# Binder helices on a Sphaerochaeta cupin

The target is a cupin domain-containing protein from Sphaerochaeta; the sequence shown may be one domain of it.

Target sequence: MNKLNYDDTTEITMAPGVSRRVLSHTPELMLVEVTFASGAIVPVHSHPHQQISYIKAGRFSFTNKGESEEAGPGDSLAFASNVEHGVSCLEDGVVLDCFTPAREDFL

Starting binder, a 91-residue minibinder: SEKEIVKRKVLKGQEVLSNVYKAGIQLDFYGNKKKAYEYLEKGMKLYLNARKNGQLLEIKLKAIVAYIEWFIEKKGLVEKFKDQLEEVKKF

Co-folded model of the target and the binder:
Amino acid sequence: MNKLNYDDTTEITMAPGVSRRVLSHTPELMLVEVTFASGAIVPVHSHPHQQISYIKAGRFSFTNKGESEEAGPGDSLAFASNVEHGVSCLEDGVVLDCFTPAREDFL
Amino acid sequence: SEKEIVKRKVLKGQEVLSNVYKAGIQLDFYGNKKKAYEYLEKGMKLYLNARKNGQLLEIKLKAIVAYIEWFIEKKGLVEKFKDQLEEVKKF
């Protein structure tokens, strides 16, 4: 068991009003905390890693293939490998992203 | 419906920033400055048109401008796009 203390994690700015903290990870699994200010946007993008996003706090609109869906605390979304997605923060919030395999580009 | 209007405005904001993201792909992955600048200019023009026509959520205007400015600064393009960036920031 390898516990990671939250205070030992590093906050990295991804874009204006969007930051991440890589939490516990193995080569095959990574948990990331993403913090959003209201109004912040992550443009539509893709990556080979599968992703589950869990909404810890706030309100978001997720965009996929020209459609959007709102998500709030307790909601989760799954994105298969290479599926395009974007995130629009509507109220200050936090999303937990789980990736498989680990996002080595975040390390 | 009001929900459909919000969805359309969210999608318009993503269309604007998708072009800025594609400009980054052209620069960083393909090394294609010409195509990158075309995408960046397209994104800025789409923003100005969408802003003018009320096609964006008001809470997103500052964030879209901040993203465009951050991108231009991060890629070392301030001098090349100074006038266009100033036009974007006026709104």

All structures here are computer models, and all binding effects are predictions made by scoring those modelled interfaces, not laboratory measurements.

## Helix 1 over Ser61 and the Pro43 loop

The first variant carries Val10 to Ile, on the binder's helix 1, and is computed to be strongly favorable against the starting design, which serves as the first reference. Val10 rests against the target's Ser61, on a strand, and Ile10 keeps that same contact. The likely gain is the slightly larger nonpolar surface that isoleucine brings to the same spot, although the contacts themselves do not change. Ile10 is carried forward, and this variant becomes the reference.

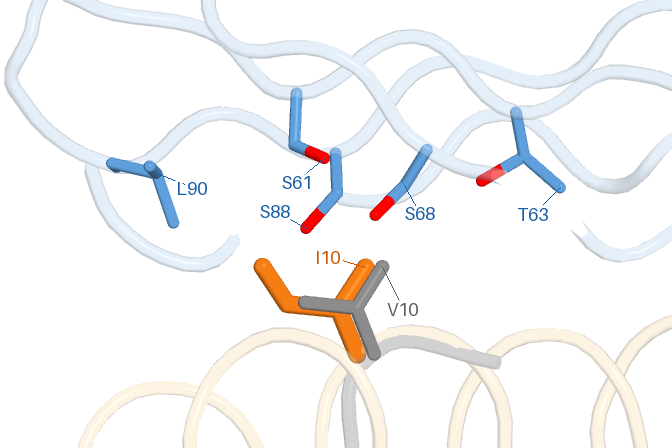
Val10 to Ile on the binder, with the old side chain in gray, the new one in orange and the target's Ser61, Thr63, Ser68, Ser88 and Leu90 in blue. The close-ups each come from a single predicted structure, whose polar contacts are dashed; only those that persist from model to model count as bonds in the text.

Tyr21 to His, further along helix 1, is computed to be strongly unfavorable. In the reference, Tyr21 lies against the target's Pro43 and His45, which sit in a loop. The model of the His21 variant does not settle into a reliable placement, so its contacts cannot be read. One plausible reason is that histidine is smaller and more polar than tyrosine, and so covers the proline less well. The reference keeps Tyr21.

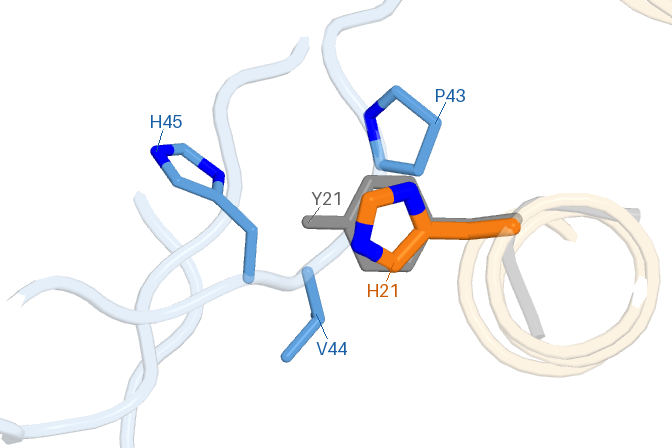
Tyr21 to His on the binder, beside the target's Pro43, Val44 and His45.

## Leu90 and Ser61

Ile59 to Ser, on helix 3, is computed to be strongly unfavorable. Ile59 covers the target's Leu90, a strand residue, while Ser59 makes no lasting contact with the target. The disturbance spreads to the neighboring Lys60, whose side chain loses its hydrogen bonds to the backbone of the target's Gly39 and Ala40 along with its contact with Ile41. A small polar serine probably cannot replace the nonpolar cover that isoleucine gives Leu90. Ile59 stays in the reference.

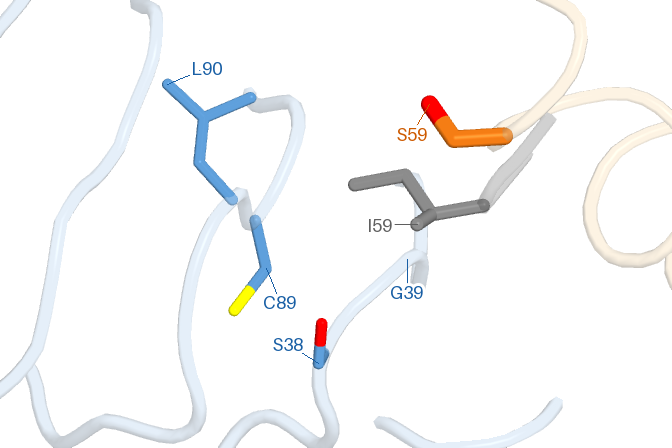
Ile59 to Ser on the binder, with the target's Ser38, Gly39, Cys89 and Leu90.

Ile10 to Tyr returns to the helix 1 position facing Ser61, and the result is computed to be strongly unfavorable. Ile10 touches Ser61 in the reference; with Tyr10 the model gives no dependable arrangement of the two proteins. Tyrosine is much bulkier than isoleucine and adds a polar hydroxyl, so it may simply be too large for this spot. The reference retains Ile10.

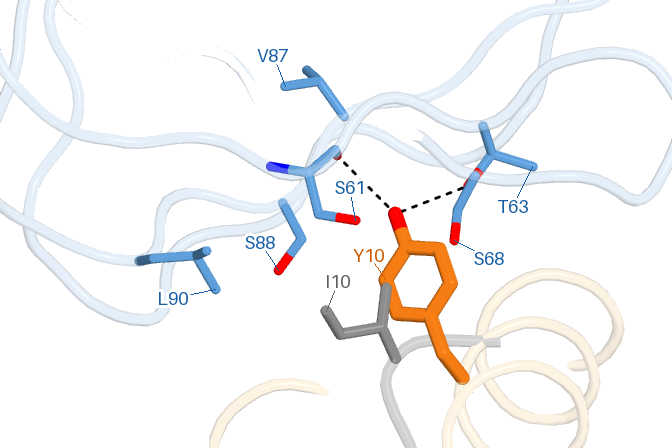
Ile10 to Tyr on the binder, near the target's Ser61, Thr63, Ser68, Val87, Ser88 and Leu90.

## Ile41 and Pro43, between the two helices

The next variant combines Leu17 to Val on helix 1 with Tyr67 to His on helix 3, and the pair is computed to be neutral. Val17 keeps Leu17's contacts with the target's Ile41 and Pro43. His67 stays against Pro43 but gives up Tyr67's contact with Ala15. Valine is still nonpolar and histidine still has an aromatic ring, which may be why the change is tolerated. Because the substitutions are made together, their separate effects are unknown, and one could be masking the other. Neither is carried forward.

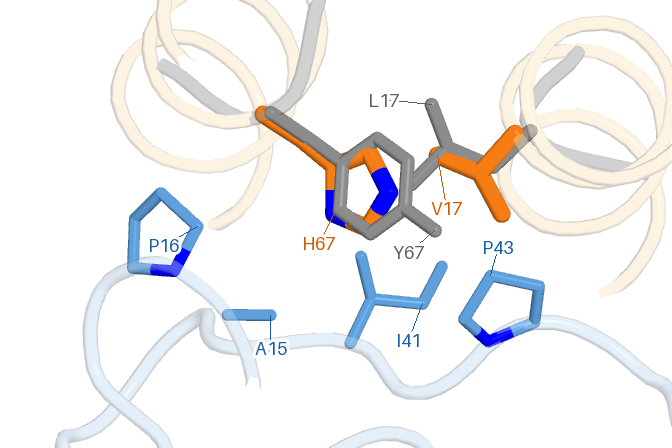
Leu17 to Val and Tyr67 to His on the binder, around the target's Ala15, Pro16, Ile41 and Pro43.

Ile64 to Met, on helix 3, is computed to be strongly unfavorable. Ile64 presses against the target's Ile41, on a strand. The Met64 variant has no trustworthy modelled placement, so what becomes of that contact is unknown. Methionine is also nonpolar, so loss of greasy character is not the obvious cause; its longer, more flexible side chain may fit less well than compact isoleucine. Ile64 remains in the reference.

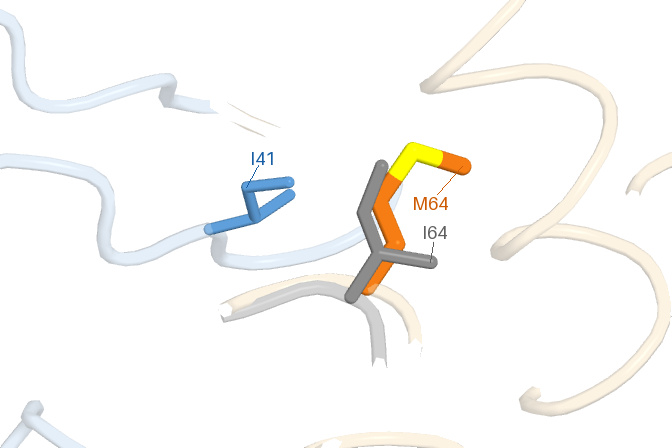
Ile64 to Met on the binder, facing the target's Ile41.

## The Gly66 to Ser68 edge

Leu11 to Ile, on helix 1, is computed to be unfavorable, by a moderate margin. Leu11 lies across the target's Gly66, in a loop, and Glu67, at the start of the next strand. Ile11 still touches Gly66 but no longer reaches Glu67. The two side chains are equal in size and differ only in where they branch, so shape rather than greasiness is the probable issue. The reference keeps Leu11.

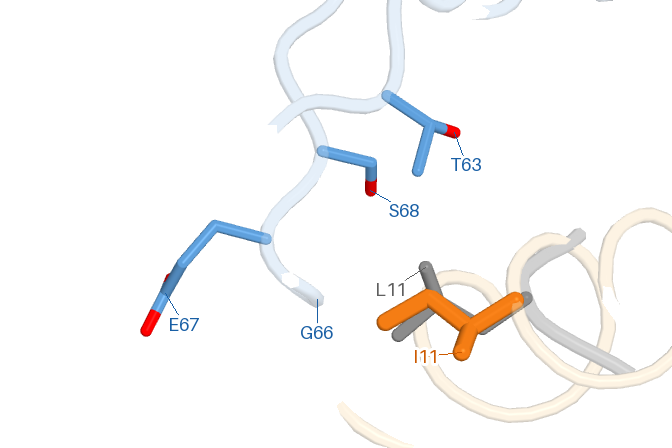
Leu11 to Ile on the binder, with the target's Thr63, Gly66, Glu67 and Ser68.

Lys7 to Leu, near the start of helix 1, is computed to be strongly unfavorable. Lys7 makes only a faint contact with the target's Ser68, and the Leu7 variant yields no reliable placement to compare with it. The substitution swaps a positive charge for a nonpolar side chain, but so light a contact does not explain so large an effect. The cause is left open, and Lys7 stays.

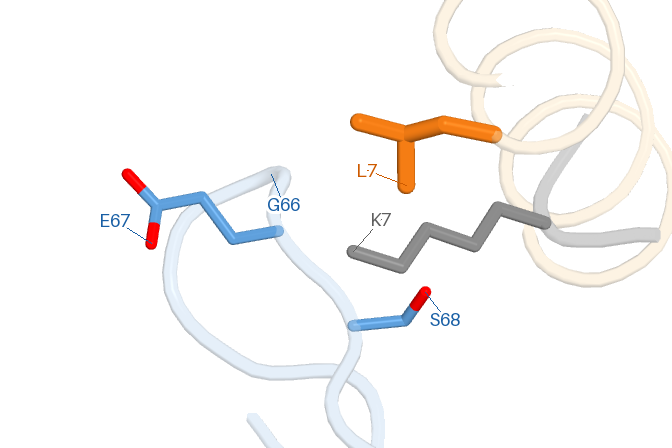
Lys7 to Leu on the binder, beside the target's Gly66, Glu67 and Ser68.

## The Val42 to Val44 backbone

Gln14 to Thr, in the middle of helix 1, is computed to be strongly unfavorable. The side chain of Gln14 forms hydrogen bonds to the backbone of the target's Val42 and Val44, and it also rests against Pro43 and Val44. The Thr14 variant has no settled pose in the model. Threonine can also form hydrogen bonds, but it is shorter, and it probably cannot reach what glutamine reaches. The reference continues with Gln14.

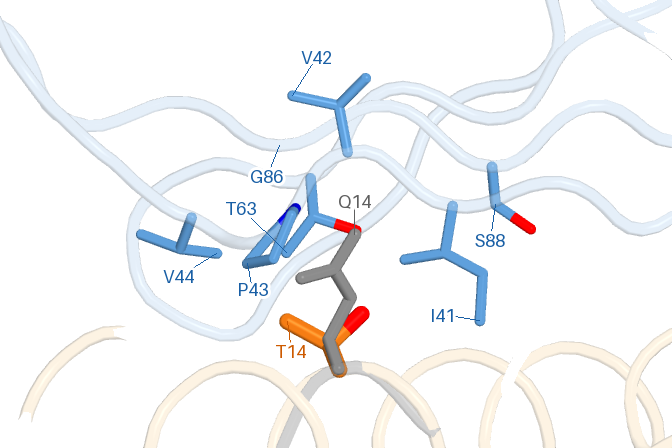
Gln14 to Thr on the binder, the variant laid onto the earlier design's pose, with the target's Ile41, Val42, Pro43, Val44, Thr63, Gly86 and Ser88.

## Leu90 with Glu70, and Pro16

Val6 to Phe on helix 1 and Ala66 to Glu on helix 3 are made together, and the variant is computed to be favorable. Val6 has no lasting contact with the target, whereas Phe6 lies against Glu70 and Leu90, both on strands. At the other site, Glu66 keeps Ala66's contact with the target's Pro16, in a loop. The new nonpolar cover from Phe6 is a reasonable explanation, but no variant tests either substitution alone, so the credit cannot be divided. Phe6 and Glu66 are both carried forward into the new reference.

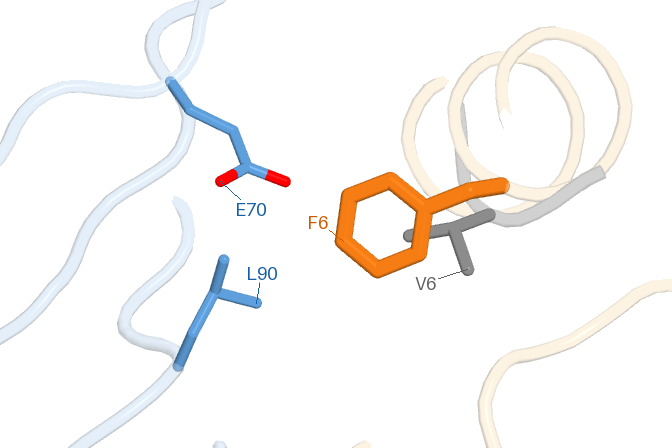
Val6 to Phe on the binder, with the target's Glu70 and Leu90.

## Ser61 and the Gly39 to Ile41 strand

Ile10 to Val restores the starting residue at this helix 1 position, now in the updated reference, and is computed to be strongly unfavorable. Val10 still touches the target's Ser61, just as Ile10 does, but Ile59 on helix 3 loses its contact with Leu90. Valine is smaller, and the lost bulk may loosen the fit around it. This agrees with the first variant, where the opposite exchange is predicted to help. Ile10 stays.

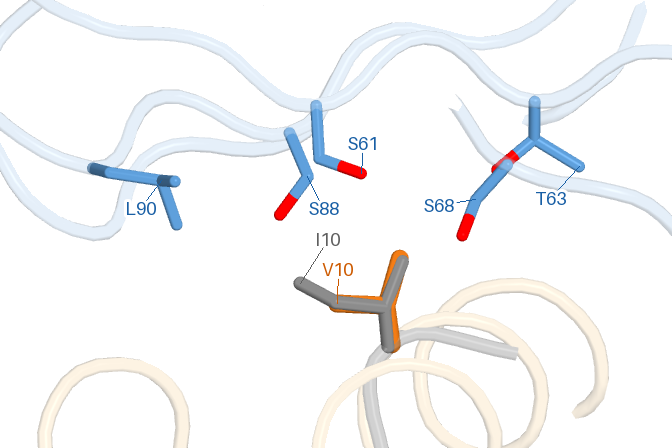
Ile10 to Val on the binder, near the target's Ser61, Thr63, Ser68, Ser88 and Leu90.

Lys60 to Ala, on helix 3, is computed to be strongly favorable. Lys60 has many contacts to lose: its side chain hydrogen-bonds to the backbone of the target's Gly39, Ala40 and Cys89 and lies against Gly39, Ile41 and Ser88. Ala60 only grazes Gly39 and Ile41. Meanwhile, on helix 1, Ile10 gains contact with Ser88, and Gln14 gains a hydrogen bond to Ser88 and contact with Gly86 while leaving Pro43. A likely reason is that burying lysine's charge is costly, and the small alanine avoids that cost. Ala60 is carried forward, and this variant is the new reference.

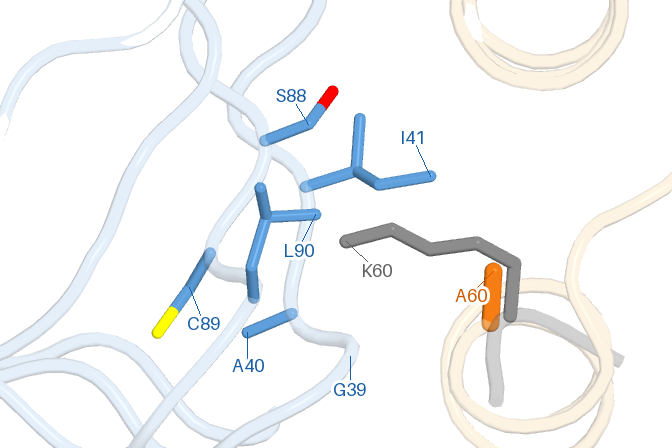
Lys60 to Ala on the binder, with the target's Gly39, Ala40, Ile41, Ser88, Cys89 and Leu90.

## Pro43 with His45, and Ser61 with Ser88

Tyr21 to Ile, on helix 1, is computed to be strongly unfavorable. Ile21 keeps the contact with the target's Pro43 but loses the one with His45. Elsewhere, Gln14 leaves Gly86 and Trp70, on helix 3, leaves Met14. Isoleucine is nonpolar but lacks tyrosine's broad aromatic ring, which probably matters for spanning both loop residues. Tyr21 remains in the reference.

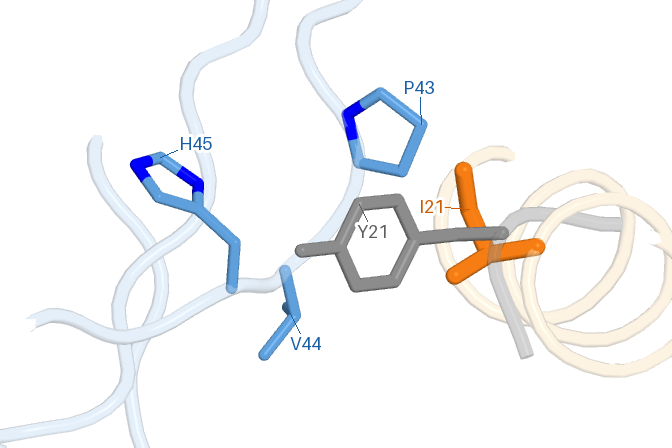
Tyr21 to Ile on the binder, beside the target's Pro43, Val44 and His45.

Ile10 to His, on helix 1, is computed to be strongly unfavorable, even though it adds hydrogen bonds. Ile10 lies against the target's Ser61 and Ser88; His10 keeps those contacts and also hydrogen-bonds to Ser61, Thr63 and Ser88. Nearby, Gln14 regains Pro43 but loses Thr63 and Gly86. The new bonds may not repay the cost of burying a polar ring where a nonpolar side chain sat. The reference still has Ile10.

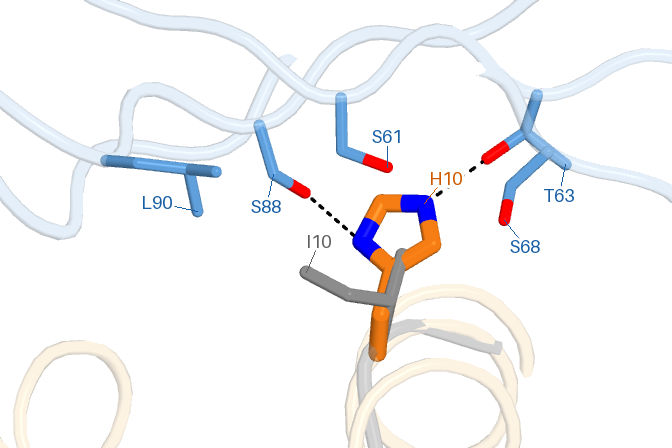
Ile10 to His on the binder, with the target's Ser61, Thr63, Ser68, Ser88 and Leu90.

## Ala15, Ile41 and Pro43

Tyr67 to Glu, on helix 3, is computed to be strongly unfavorable. Tyr67 covers the target's Ala15 and Pro43, and the Glu67 variant finds no dependable placement in the model. A negative charge is a poor partner for these two nonpolar residues, which is the likeliest reason. The binder's Tyr67 is kept.

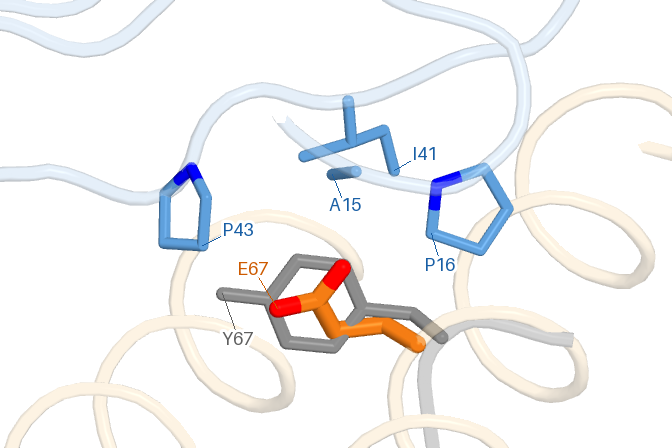
Tyr67 to Glu on the binder, the variant laid onto the earlier design's pose, with the target's Ala15, Pro16, Ile41 and Pro43.

Leu17 to Phe, on helix 1, is computed to be strongly unfavorable. Phe17 still touches the target's Ile41 and Pro43, as Leu17 does, but its neighbors lose ground: Ile10 leaves Ser88, Ile64 leaves Ile41 and Tyr67 leaves Pro43. Phenylalanine is larger than leucine, and its bulk probably crowds the surrounding side chains. Leu17 stays.

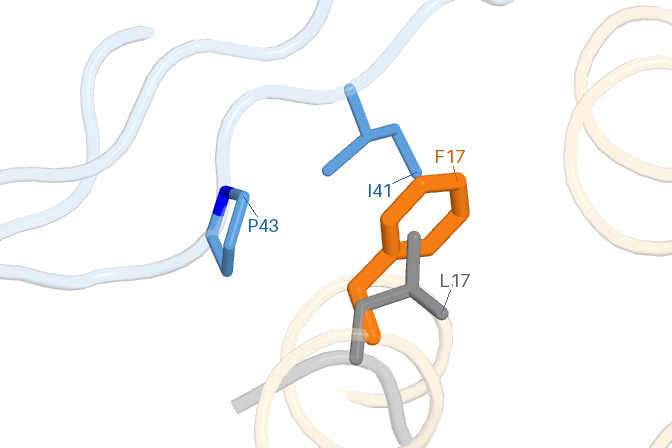
Leu17 to Phe on the binder, with the target's Ile41 and Pro43.

## The loop beside Leu90

Leu57 to Met, in the loop before helix 3, is computed to be neutral. Leu57 only brushes the target's Leu90, and Met57 has no lasting contact with the target. With so little contact to begin with, exchanging one nonpolar side chain for another probably changes little. The substitution is not carried forward.

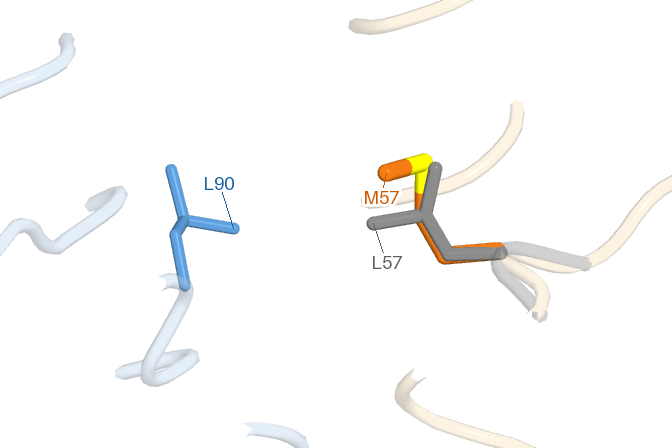
Leu57 to Met on the binder, near the target's Leu90.

## The final design

The best design overall is the reference that emerges from the Lys60 to Ala variant. It differs from the starting binder by Val6 to Phe, Val10 to Ile, Lys60 to Ala and Ala66 to Glu. It is computed to be strongly favorable against the start, and its interface is modelled with confidence.

Final binder: SEKEIFKRKILKGQEVLSNVYKAGIQLDFYGNKKKAYEYLEKGMKLYLNARKNGQLLEIALKAIVEYIEWFIEKKGLVEKFKDQLEEVKKF

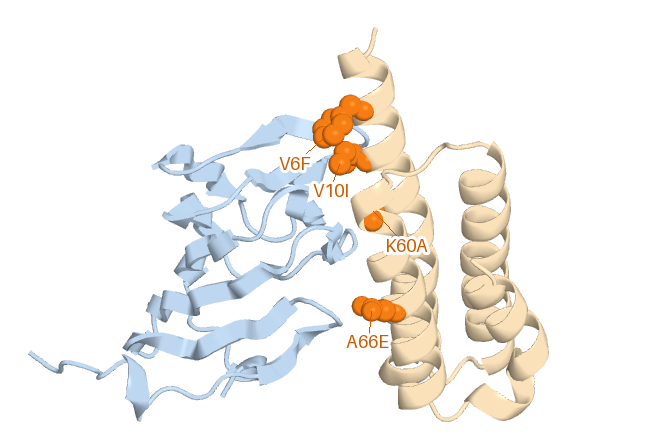
The whole final complex, with the target in pale blue, the binder in pale orange and the side chains that differ from the start shown as orange spheres.

## What this target wants from a binder

The predictions favor a mostly nonpolar surface from two helices, closely matched in size and shape, with one well-placed polar side chain. On helix 1, position 10 faces Ser61 and Ser88 and favors isoleucine: valine, tyrosine and histidine are all predicted to be worse there. Position 14 favors glutamine, which hydrogen-bonds to the backbone of Val42 and Val44; shorter threonine is predicted to fail. Position 21 favors tyrosine against Pro43 and His45, over both histidine and isoleucine. Position 11 favors leucine over isoleucine beside Gly66 and Glu67. At position 17, next to Ile41 and Pro43, leucine suits and phenylalanine appears too large; valine is tolerated, though only tested alongside a change at position 67.

On helix 3, position 59 favors isoleucine over serine against Leu90, and position 64 favors isoleucine over methionine against Ile41. Position 67 favors tyrosine over glutamate beside Ala15 and Pro43, while histidine is tested only together with valine at position 17. Position 60, near Gly39 and Ile41, favors small alanine over lysine, a reminder that more hydrogen bonds do not always mean better predicted binding. Phenylalanine at position 6, reaching Glu70 and Leu90, and glutamate at position 66, by Pro16, are favored as a pair, with their individual shares unresolved.

The predictions advise against placing charge or extra polarity on the nonpolar patches, and against adding bulk where the helices already fit closely. They also favor keeping Lys7 over leucine, for reasons the contacts do not reveal.